# Reshaping a minibinder against a DUF1330 protein

Target, a DUF1330 domain-containing protein from Alphaproteobacteria: MKGYWIVKVNDLHPDKQKIYKELATETVKKFNGRFLVRGGKNITMEGREFERNVIVEYETFDLAKQAYNSDEYQNAKKILGEDKDRLFAIVEGVE

Starting binder, 94 residues: SKREKLEKKAREEAIEYIKKHALNEEDAKKYIEELDKLLKEGEKVVILKIKSKDKNGNDVLRIISLLFEKDYVEFYPMKIGPGGSLEVIIIELN

Predicted structure:
């Protein structure tokens, strides 16, 4: 079963977010992830609004977990610090 | 200006890192030239990627990130590869 990163974020610190994005992209590449959604147009139909939405597909749910728990991703996350507005889920696909 | 002084110090730190970790002098020279072009743009964030090896000879990617704040620079040298690492260095004027 494929694994997915489902991320919704409001960019509280644009400059740190720029660094984080670059580092996170290299992490995704290392784990053979594929961006399906990456900050494109969005319309919030219900619930709280998030300006940026990201979906990354990995070959398995376990790979999606490994990428998140990797030193590379956790180091990228440290750039953002604790003051961030985001939802991050790892979910299993139907295939 | 204060920005120019911070750039000079950040450049020195970044060059030291580039020379230590670049594959050879030719690559180091090219990365320093690229760094100088990026610094001339005057942006708040400077990001430079260099090809490198770790101490075991494995290919790694190293990412030099400079975040220019009002009175200091945050320098984030990061290794992408086996045993990935991040350092945080604060560069200040005295």

The site lay on the target's helices, from D15 to K30 and from D71 to I79. Hydrophobic I19, L23 and I79 sat among mostly charged neighbors, and the binder laid four strands across them. Nothing was measured at the bench: all structures and binding outcomes were computed. Each mutant was built on the best design so far, the incumbent, and compared with it.

## L67W

Binder L67, on the second strand, rested against target D15 and K16. Tryptophan here was predicted to strongly disfavor binding. No reliable complex emerged, probably because the indole was too bulky for the space beside the helix.

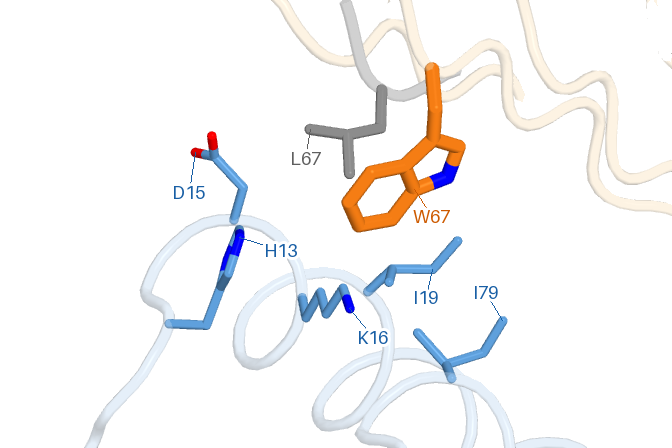
L67W near target D15, K16 and I19, with the old side chain gray, the new one orange and target residues blue. These views use one predicted model apiece and draw its polar contacts as dashes; the text follows the consensus of the predictions, so the two can differ.

## E12K

Binder E12, in the first helix, had no lasting contact with the target. Modeling suggested that, upon E12K, the binder roughly retained its affinity. The lysine found no partner either, so the reversed charge was presumably too remote to matter. The starting design stayed.

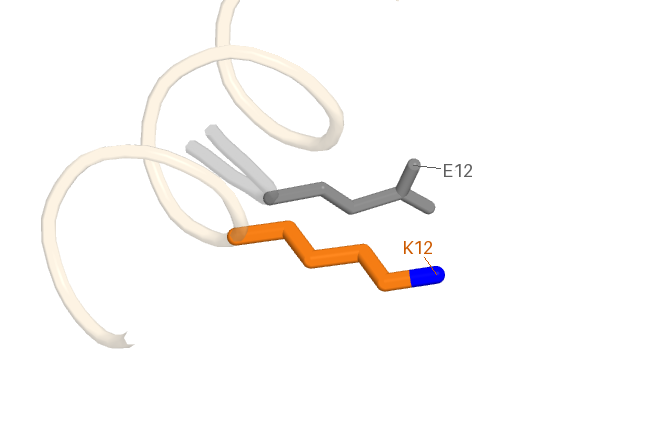
E12K, with no target residue near enough to draw.

## V45G, K79R and L86F

On the binder's strands, V45 lay against target D15, K18 and I19, K79 grazed target E72, and L86 met target N75 and I79. As a result of the three substitutions, predicted affinity fell sharply. The mutant had no dependable binding mode. Glycine strips away a packing side chain and tends to weaken a strand, making V45G a plausible but unisolated cause.

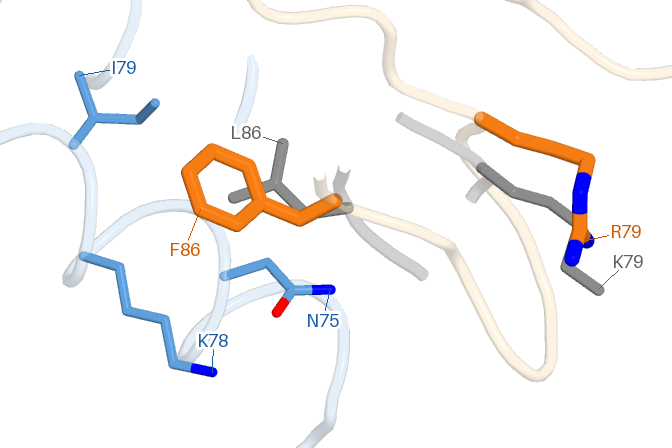
L86F and K79R, with target N75, K78 and I79.

## K9L

Binder K9, in the first helix, made no persistent target contact. K9L had an essentially neutral influence on modeled binding and was not kept. Leucine also stayed clear of the target, apparently leaving its hydrophobic surface nothing to cover.

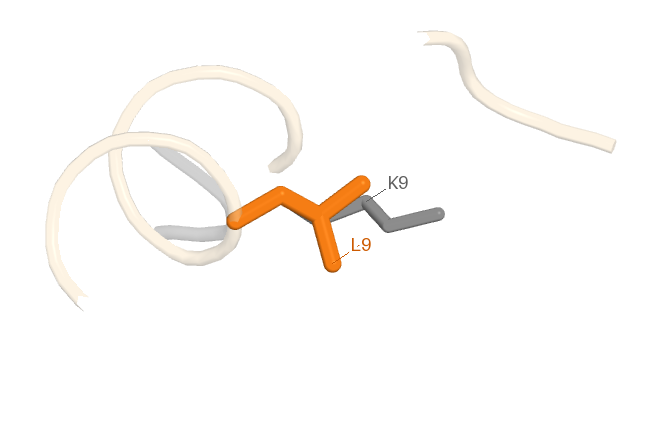
K9L, with no target residue in drawing range.

## I80R, S85T and L86N

Binder I80, on the third strand, leaned on target E26 and E72. On the fourth, S85 brushed target N75, and L86 packed against N75 and I79. Modeling suggested that this mutant lost much of its affinity. It could not be placed confidently on the target. Trading hydrophobic side chains for polar ones may have cost more than arginine could recover from nearby glutamates, though the individual effects were not separable.

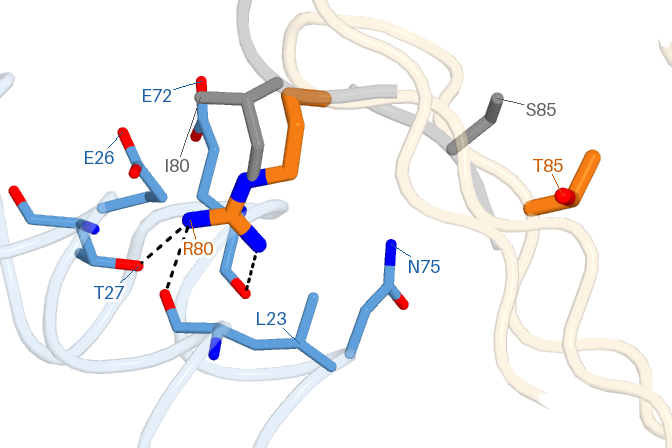
I80R and S85T, with target L23, E26, E72 and N75.

## L86F

Here binder L86, which touched target N75 and I79, was replaced alone. As a result of L86F, predicted affinity increased, and the mutant became the incumbent.

F86 packed against target K78 and I79, and its backbone hydrogen-bonded to N75. Binder G83 and G84 gained backbone hydrogen bonds to target D71 and N75, respectively, while binder M78 lost contact with target E72. In this setting, the ring seemed to reseat the neighboring loop favorably. The earlier loss with V45G and K79R was therefore unlikely to stem from phenylalanine alone.

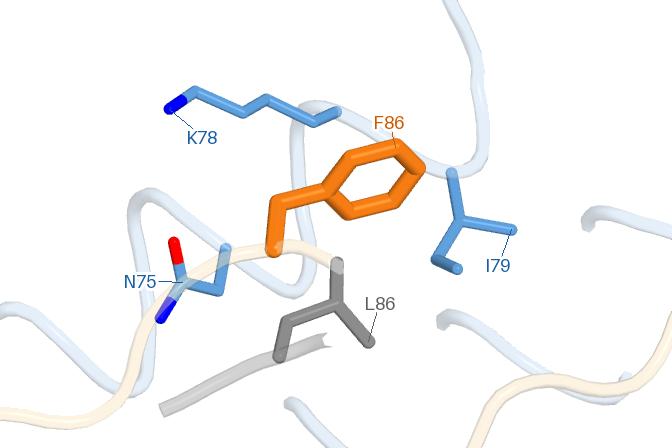
L86F beside target N75, K78 and I79.

## E12K with F86 in place

Binder E12 still had no steady partner on the target. Substituting lysine was predicted to leave binding about the same. It again formed no lasting contact, consistent with a position outside the interface, and F86 remained the only change carried forward.

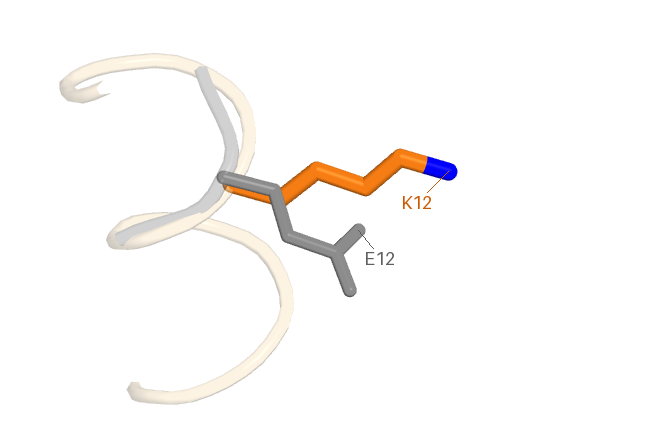
E12K, with no target residue close enough to show.

## P82S, G83L and S85D

In the binder's loop, P82 skimmed target K30, D71 and E72, and the G83 backbone hydrogen-bonded to target D71. Binder S85 lightly touched target N75. Modeling suggested that the mutant retained about the same affinity, so the incumbent stood.

S82, L83 and D85 made only glancing contacts with target E72, D71 and N75, respectively. The backbone bond to D71 moved to binder G84, and binder I80 reached target K30. The loop appeared to have exchanged contacts of similar worth.

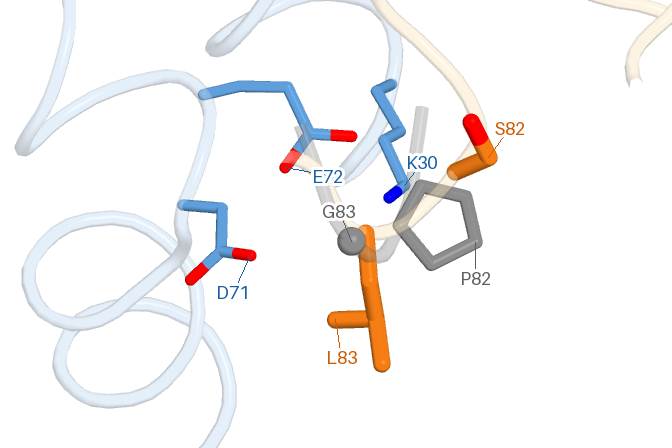
P82S and G83L near target K30, D71 and E72.

## K44R, M78A and F86L

Binder K44, in a loop, packed and formed a salt bridge with target D15. Binder M78, on the third strand, touched target L23 and N75, and F86 engaged target N75, K78 and I79. As a result of these substitutions, computed affinity increased, and all three were carried forward.

R44 kept the salt bridge, A78 touched only target L23, and the restored L86 packed on target N75 and I79. The backbone bonds from binder positions 83 and 86 disappeared, so the contacts did not explain the gain. Arginine may pair better with aspartate, or alanine may let the sheet settle closer, but neither was tested alone.

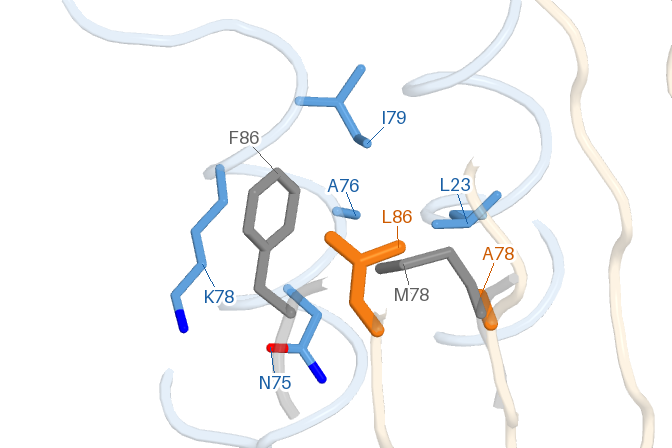
F86L and M78A, with target L23, N75, K78 and I79.

## L61Y

Binder L61, on the second strand, lay against target E26. L61Y strongly disfavored binding in the model. Tyrosine made no stable contact, and the damage spread: binder K49 lost its salt bridge to target E22, binder I63 left target E26, and binder A78 left target L23. The larger ring probably displaced this part of the sheet from the helix.

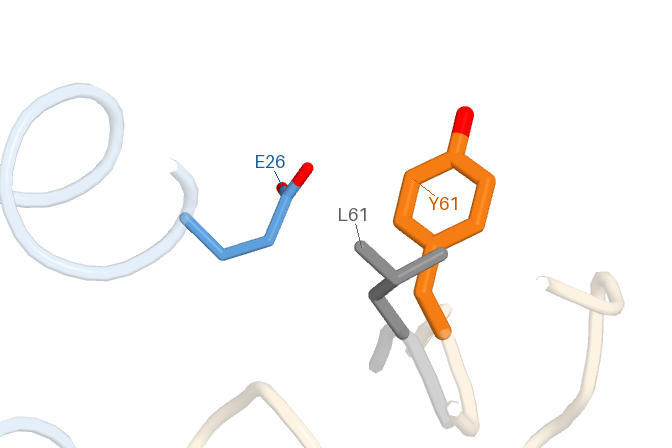
L61Y next to target E26.

## R44F, I47Y and G84E

Binder R44 paired with target D15, I47 on the first strand covered target K18, I19 and E22, and the G84 backbone hydrogen-bonded to target N75. Modeling suggested a large loss of affinity upon these substitutions. No convincing complex formed. Removing the salt bridge, crowding the helix with tyrosine or adding an acid near target D71 could each have contributed.

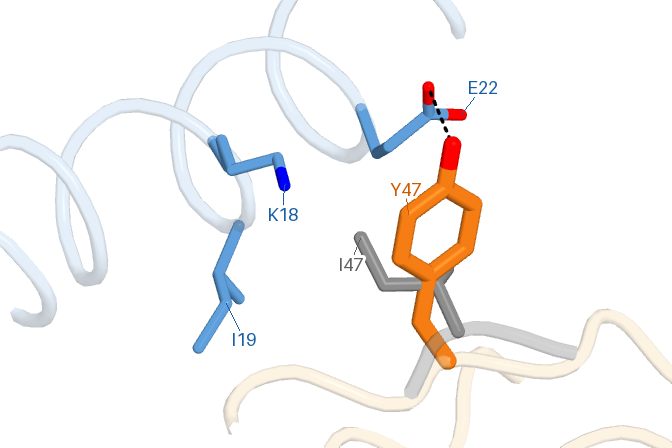
I47Y against target K18, I19 and E22.

## L86F with R44 and A78 in place

Binder L86 was once more resting on target N75 and I79. As a result of L86F, predicted affinity decreased, and leucine stayed.

The ring again reached target K78, but this time the residue made no backbone bond to N75. Only R44 and A78 distinguished this background from the one in which phenylalanine had helped. Its value evidently depended on context, perhaps on how the side chain at binder position 78 seated the sheet.

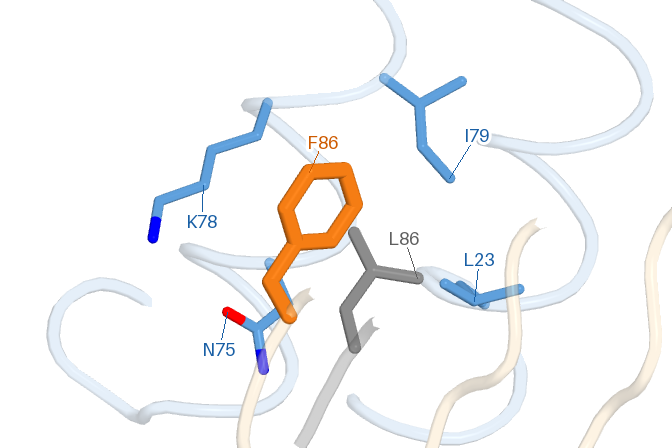
L86F, with target L23, N75, K78 and I79.

## G81Q

Binder G81, just past the third strand, hydrogen-bonded through its backbone to target E72. Glutamine here was predicted to disfavor binding severely. The model found no trustworthy placement. Glycine probably allowed a close approach or a backbone turn that a residue with a side chain could not match.

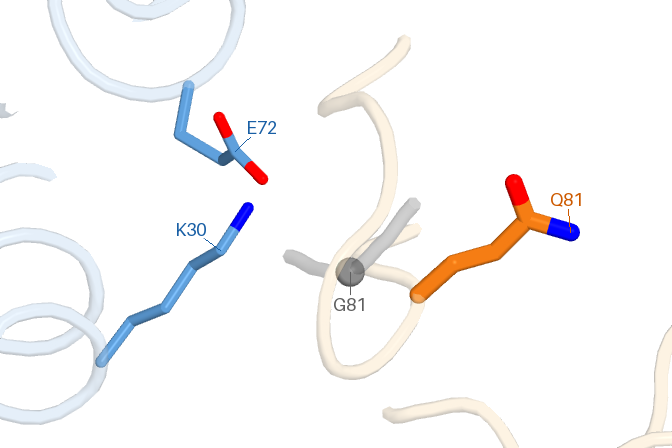
G81Q near target K30 and E72.

## P77I

Binder P77, in the third strand, had no consistent target contact. Modeling suggested that, upon P77I, the binder gained affinity, and this mutant became the incumbent.

Isoleucine made no steady contact either, so the benefit was probably indirect. Proline lacks the amide hydrogen used in strand pairing, whereas β-branched isoleucine suits a sheet. The substitution may have steadied the strand carrying binder Y76, A78 and I80.

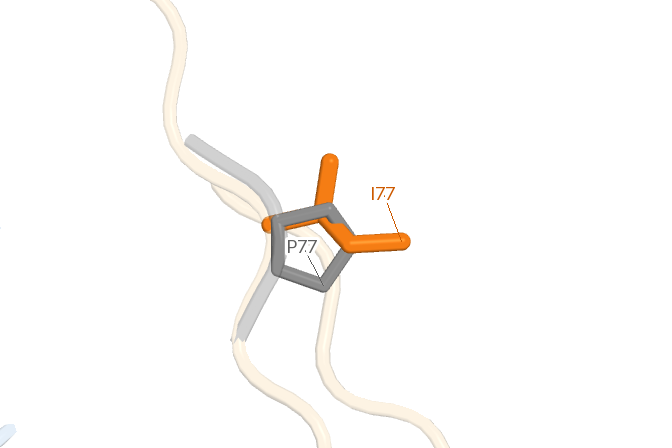
P77I, with no target residue near enough to appear.

## Y76V

Binder Y76, on the third strand, spanned target I19 and I79. As a result of Y76V, predicted affinity dropped steeply. No well-defined complex remained. Valine was probably too short to cover these isoleucines, which sit on separate helices.

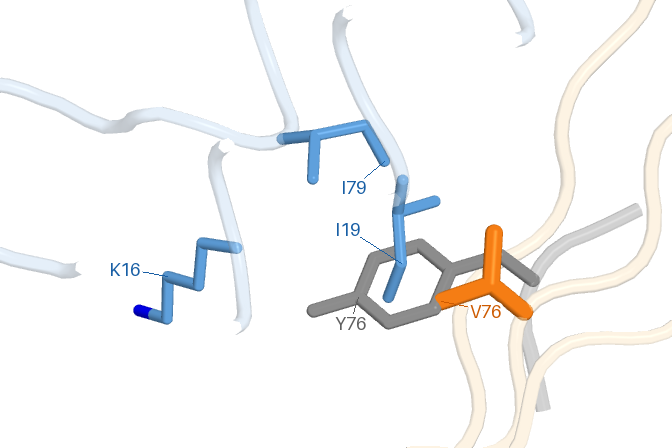
Y76V, with target K16, I19 and I79.

## E87K

Binder E87, on the fourth strand, made no sustained target contact. E87K had a roughly neutral influence on predicted binding and was not adopted. Lysine likewise found no partner, suggesting that the target barely sensed this charge.

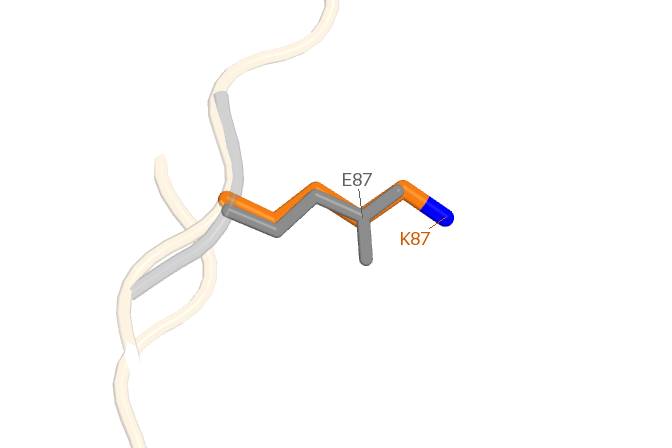
E87K, with no target residue within drawing distance.

## What the target wants from a binder

The best design carried K44R, P77I and M78A. Its modeled interface was confident, and its predicted binding was far better than that of the starting design.

Final binder: SKREKLEKKAREEAIEYIKKHALNEEDAKKYIEELDKLLKEGERVVILKIKSKDKNGNDVLRIISLLFEKDYVEFYIAKIGPGGSLEVIIIELN

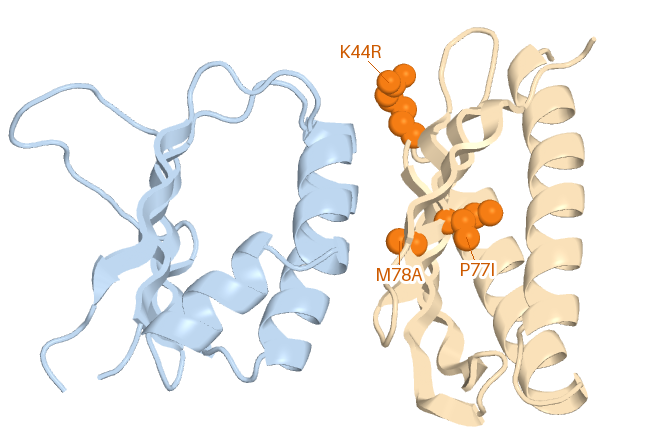
The final complex, with the target pale blue, the binder pale orange and side chains that differ from the start as orange spheres.

The predictions favored a close-fitting, largely hydrophobic sheet over target I19, L23 and I79. Binder V45, I47, S65 and Y76 surrounded I19, binder I63 and A78 covered L23, and binder Y76 and L86 covered I79. Around them, positive side chains met the target's acids: binder R44 paired with D15, and K49 with E22 and E26. Several of these positions were never varied alone, so their preferences remain inferred.

The model preferred leucine to a large aromatic at binder positions 61 and 67, tyrosine to valine at 76, and glycine to glutamine at 81. Strand-forming isoleucine beat proline at 77. Position 86 took leucine or phenylalanine depending on the background, with leucine preferred alongside R44 and A78.

The predictions argued against crowding the helices, shrinking Y76 or giving G81 a side chain, and less conclusively against removing hydrophobic packing at binder positions 45, 80 and 86. Changing the charge at binder positions 9, 12 and 87 offered no computed advantage.